Side-chain replacements in a nanobody against an Aeromonas protein

The target was a lytic transglycosylase domain-containing protein from Aeromonas: MKSVVALSVLLALSTSPITQGRDNSQAVQNSLVIDRCVELASVKFRIHSDLLRAILLTEGGGAGARNKNTSNGTYDYGHGQINDVNVPELESHGVTKDALRHDPCTNIGSAAWLLSKHLIRAGQWGVENPNPEKFWKAVGNYHSKTKKYNDIYQRKVWENLQIIQMARMTTQ

The starting binder was a nanobody: QVQLQESGGGLVQAGGSLRLSCVASGRYFSSLVMVWFRQAPGKERKFVAAIYKKGTTYAESVKGRFTISRDNAKNTVHLQMNSLKPEDTAVYYCHSAGGGTLFDYWGKGTQVTVSS

The site on the target combined helical residues, including Lys44, Glu89, His93, Trp113, Ile120 and Arg121, with a loop carrying Gly123 and Trp125. The nanobody met it with all three binding loops, CDR1 to CDR3, and part of its framework. Numbering here runs sequentially along each chain and follows no antibody scheme. None of these binders was made or assayed; structures and binding effects alike were computed.

1. We began with T101G in CDR3, where the binder's threonine rested against the target's Cys105. Predicted affinity fell sharply. No reliable model of the complex emerged, so the reason is an inference: glycine may have given up that contact while loosening an already glycine-rich loop.

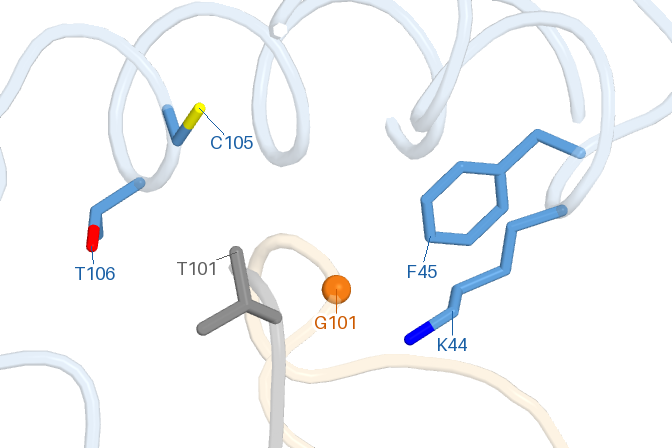
T101G near the target's Cys105 and Thr106, with the old side chain in gray, the new in orange and target residues in blue. Each close-up shows one of several predicted models, with close polar atoms joined by dashes; the text follows the consensus of the predictions, so the two can differ.

2. Y52F took the hydroxyl off a CDR2 tyrosine that hydrogen-bonded to the target's Glu89 and lay against Lys117, Ile120 and Arg121. This was predicted to weaken binding greatly, and the nanobody could not be placed with confidence. Since phenylalanine keeps the ring, the missing hydrogen bond was the likeliest cause.

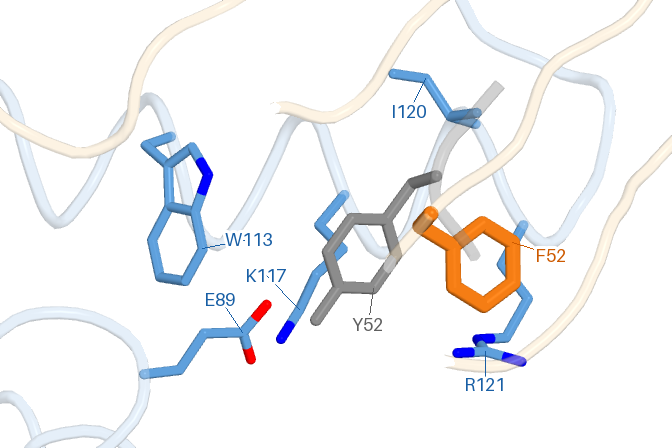
Y52F with the target's Glu89, Lys117, Ile120 and Arg121.

3. Y58W enlarged a CDR2 tyrosine that only grazed the target's Val127. The replacement was computed to be strongly unfavorable and gave no dependable complex. So faint an original contact did not explain so large a loss.

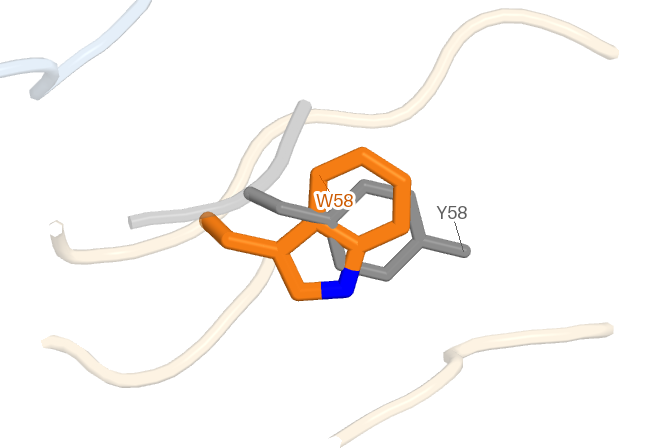
Y58W, with no target residue near enough to be drawn.

4. G100Y put an aromatic ring on the binder's Gly100 in CDR3, whose backbone hydrogen-bonded to the target's Lys44 and Ser110. It was expected to hurt badly, and its binding geometry was uncertain. A backbone lying that close to the target probably left little room for a side chain.

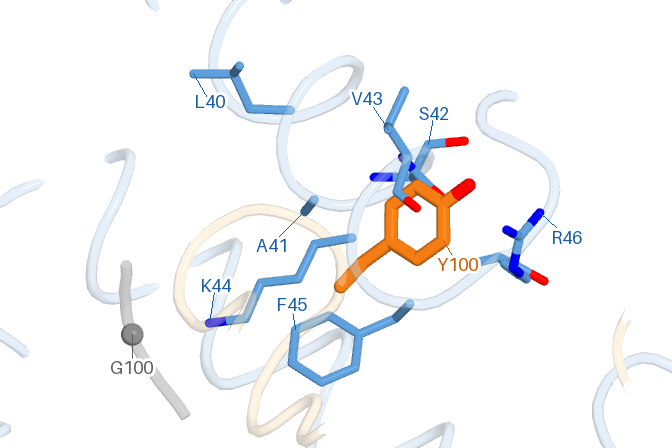
G100Y laid onto the earlier design's pose, beside the target's Lys44, Phe45 and Arg46.

5. G100D placed a smaller, acidic residue at the same spot, where glycine bonded to the target's Lys44 and Ser110. Predicted affinity again fell steeply, with no trustworthy arrangement of the two chains. Losses with two such different residues suggested a need for glycine's small size or its unusual backbone freedom.

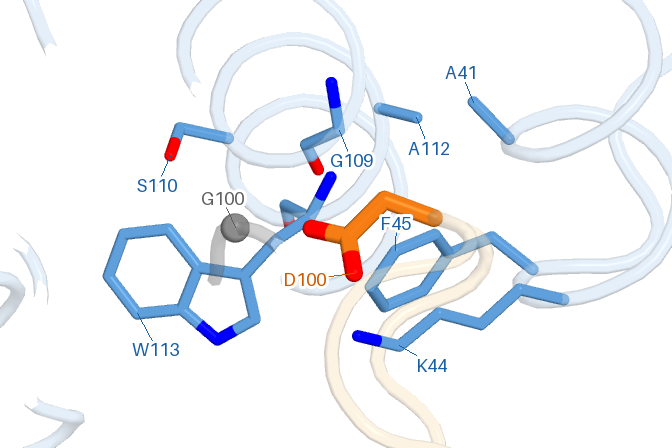
G100D laid onto the earlier design's pose, near the target's Lys44, Ser110 and Trp113.

6. G98S added a small polar side chain to another CDR3 glycine, which also hydrogen-bonded through its backbone to the target's Lys44. This was computed to be highly unfavorable, leaving the starting design as the current lead. There were no reliable new contacts to inspect, but even serine may have distorted the loop.

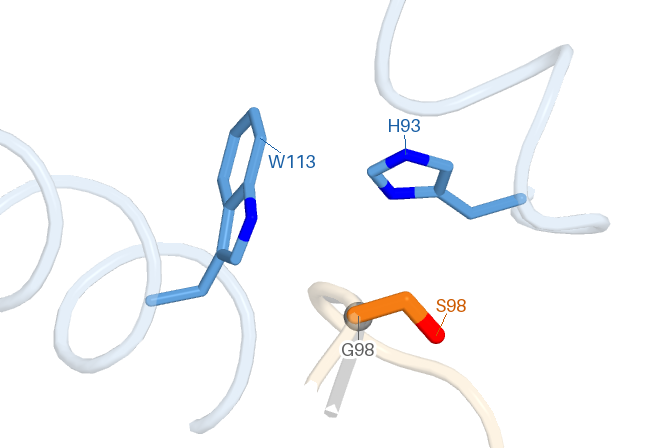
G98S with the target's His93 and Trp113.

7. G55D introduced an acid at a CDR2 glycine that just brushed the target's Ile120 and Arg121. Predicted affinity rose, and this variant became the current lead. The new Asp55 settled against both residues. Added contact probably contributed, and a negative charge may have suited a spot where the binder's Lys53 had started out close to the like-charged Arg121.

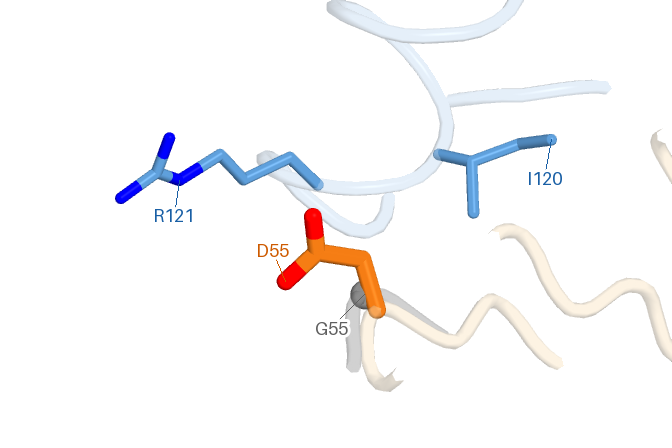
G55D with the target's Ile120 and Arg121.

8. With Asp55 carried forward, G98L put a hydrophobic side chain on the CDR3 glycine that bonded to the target's Lys44. It was predicted to weaken binding severely and yielded no convincing complex. Together with the serine result, this pointed to a constraint of space or backbone shape more than of polarity.

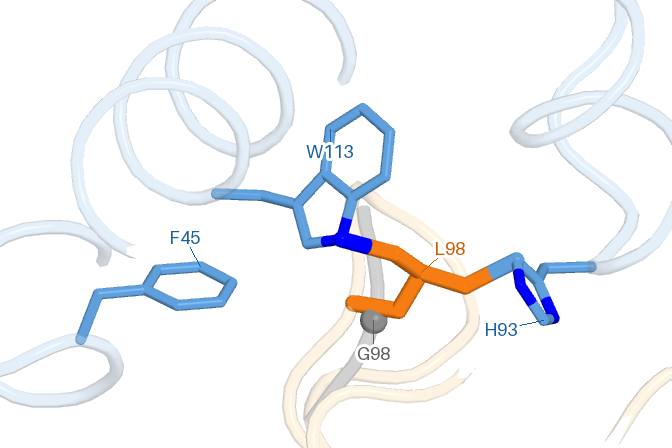
G98L with the target's Phe45, His93 and Trp113.

9. Y52T shortened the binder's Tyr52, which in the current lead hydrogen-bonded to the target's Glu89 and Lys117 and touched Ile120. The replacement was expected to hurt a great deal, and the model did not settle on a credible fit. Threonine has a hydroxyl and phenylalanine a ring, but the position apparently needed both, with the ring holding the hydroxyl within reach of its partners.

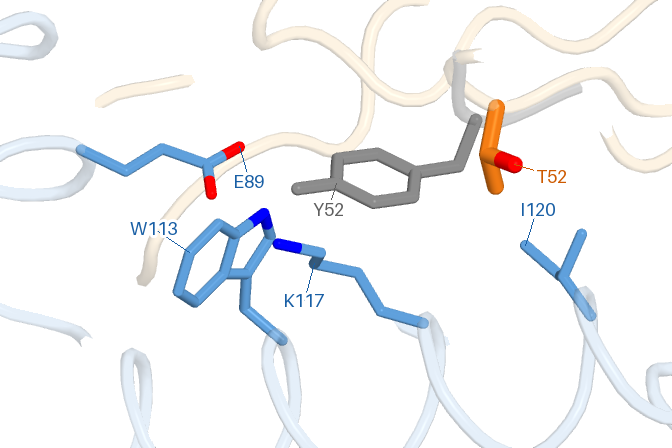
Y52T with the target's Glu89, Lys117 and Ile120.

10. T57P replaced a CDR2 threonine that hydrogen-bonded to the backbone of the target's Ile120 and sat against Gly123, Gln124 and Trp125. Predicted affinity fell a long way, and the bound position could not be established. Proline cannot donate a hydrogen bond and restricts the backbone; either could have spoiled the fit.

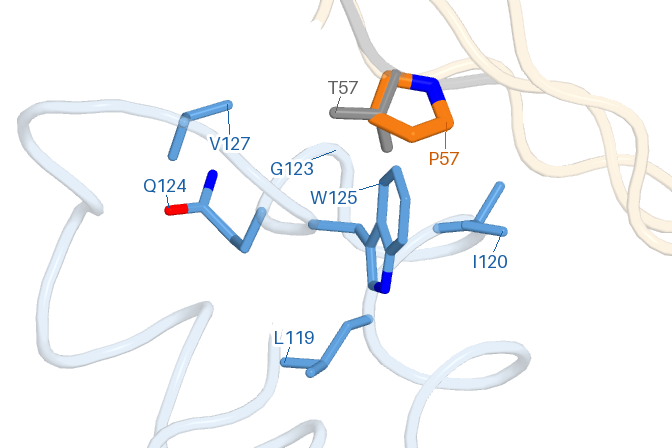
T57P laid onto the earlier design's pose, near the target's Ile120, Gly123, Gln124 and Trp125.

11. T57S removed a methyl group from that same threonine, which lay between the target's Ile120 backbone and its Trp125 loop. This was predicted to strengthen binding greatly, and Ser57 joined Asp55 in the current lead. The serine nestled against the target's Gly123 and Trp125 and hydrogen-bonded to their backbones, while the binder's Asp55 gained a salt bridge with the target's Arg121. Shedding the methyl probably let the hydroxyl turn toward better partners.

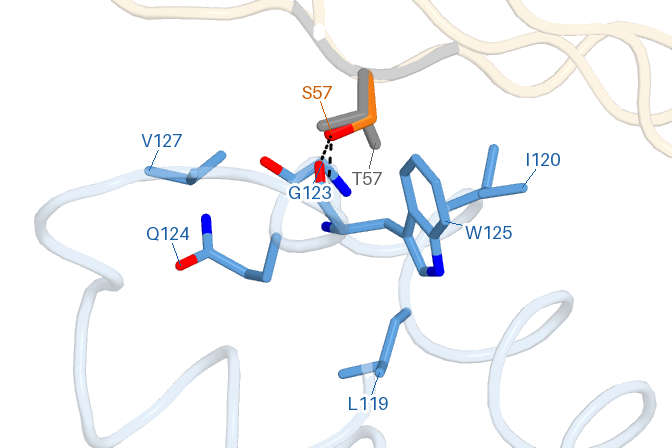
T57S with the target's Ile120, Gly123, Gln124 and Trp125.

12. V33I lengthened a CDR1 valine that leaned on the target's Ile120. The replacement was computed to be favorable and was kept in the current lead. Ile33 retained that contact and also reached the target's Trp113, so its extra carbon likely filled a small hydrophobic gap.

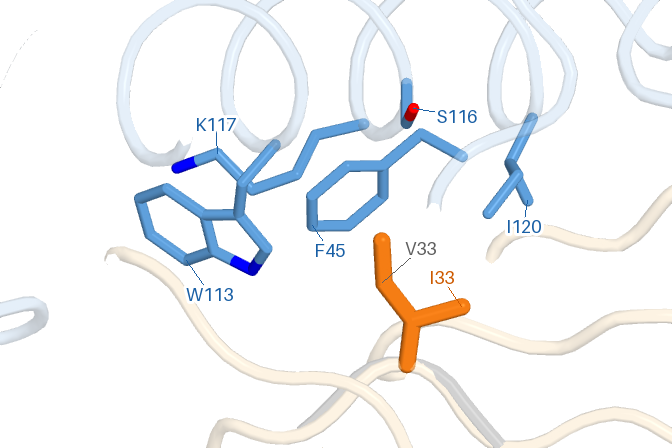
V33I with the target's Phe45, Trp113 and Ile120.

13. I33D put a charge in place of the isoleucine now touching the target's Trp113 and Ile120. It was expected to hurt severely, and Ile33 stayed. No reliable complex was obtained, but burying a carboxylate among nonpolar side chains would presumably strip away its water with little in return.

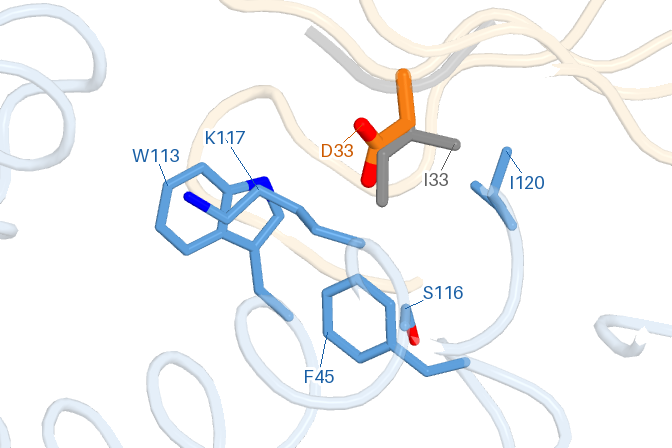
I33D laid onto the earlier design's pose, beside the target's Trp113 and Ile120.

14. F103W enlarged the CDR3 ring that lay on the target's His93. Predicted affinity was essentially unchanged, so the current lead kept phenylalanine. Trp103 still touched His93 and made a backbone hydrogen bond to the target's Lys44, while the binder's Leu102 lost its own bond to that residue. The gain and loss may simply have canceled.

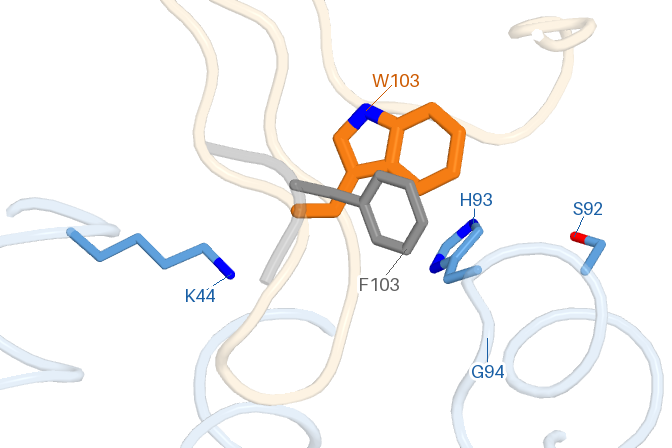
F103W with the target's Lys44 and His93.

15. Y28T put a small polar residue in place of a CDR1 tyrosine resting on the target's Ser92. It was computed to be roughly neutral and was not adopted. Threonine maintained the contact, suggesting that the aromatic ring added little there.

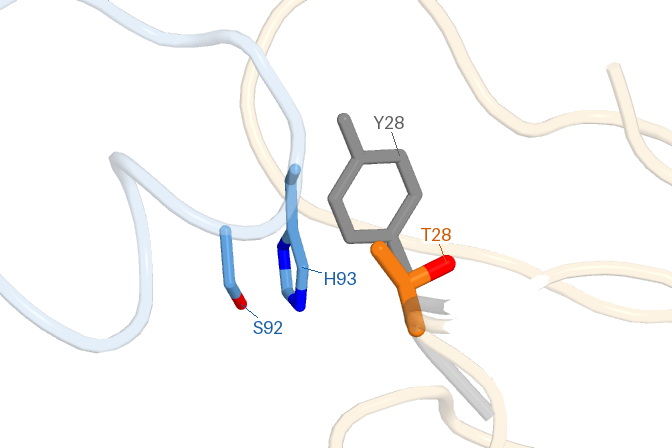
Y28T with the target's Ser92 and His93.

16. Y28K exchanged the same tyrosine, against the target's Ser92, for a flexible, positively charged residue. This was expected neither to help nor to hurt appreciably, and Tyr28 remained. Lysine scarcely reached Ser92, so that contact probably mattered little.

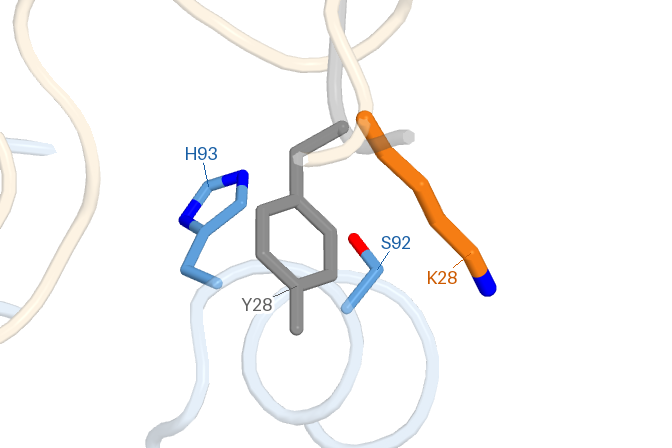
Y28K with the target's Ser92 and His93.

The best design was the lead from round 12, V33I+G55D+T57S. Its predicted affinity was far above that of the starting nanobody, and its interface was modeled with confidence.

Its sequence was: QVQLQESGGGLVQAGGSLRLSCVASGRYFSSLIMVWFRQAPGKERKFVAAIYKKDTSYAESVKGRFTISRDNAKNTVHLQMNSLKPEDTAVYYCHSAGGGTLFDYWGKGTQVTVSS

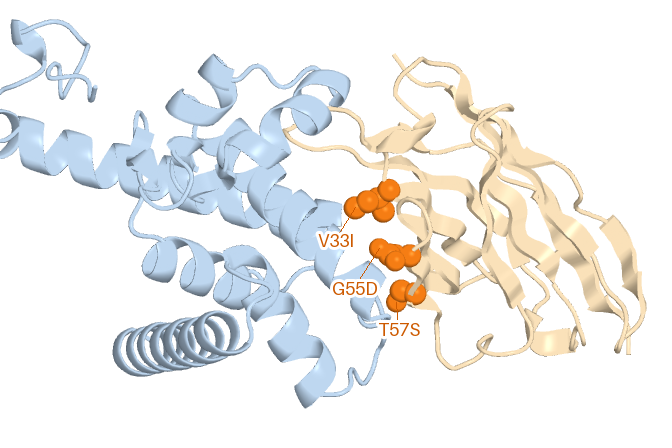
The whole final complex, with the target in pale blue, the binder in pale orange and the side chains of V33I+G55D+T57S as orange spheres.

So what did this target want from a binder? Around its Trp113, Ile120 and Trp125, the predictions favored close hydrophobic packing. Isoleucine was preferred to valine at binder position 33, while the binder's Val35, Phe47 and Ala50, which were never varied, covered the target's Trp125.

In CDR2, they favored precisely placed polar groups: tyrosine at 52 to reach the target's Glu89, serine at 57 to bond with the target's loop backbone, and aspartate at 55 against the target's Ile120 and Arg121. That aspartate kept its contacts in the final model, although the salt bridge of round 11 was no longer evident. In CDR3, they favored glycine at 98 and 100, where the backbone itself bonded to the target, and threonine over glycine at 101.

Binder positions 28 and 103 tolerated the replacements tried, without a predicted gain. What the predictions argued against was adding side chains at 98 or 100, stripping the one at 101, losing either the ring or the hydroxyl at 52, and introducing an acid at 33, proline at 57 or tryptophan at 58.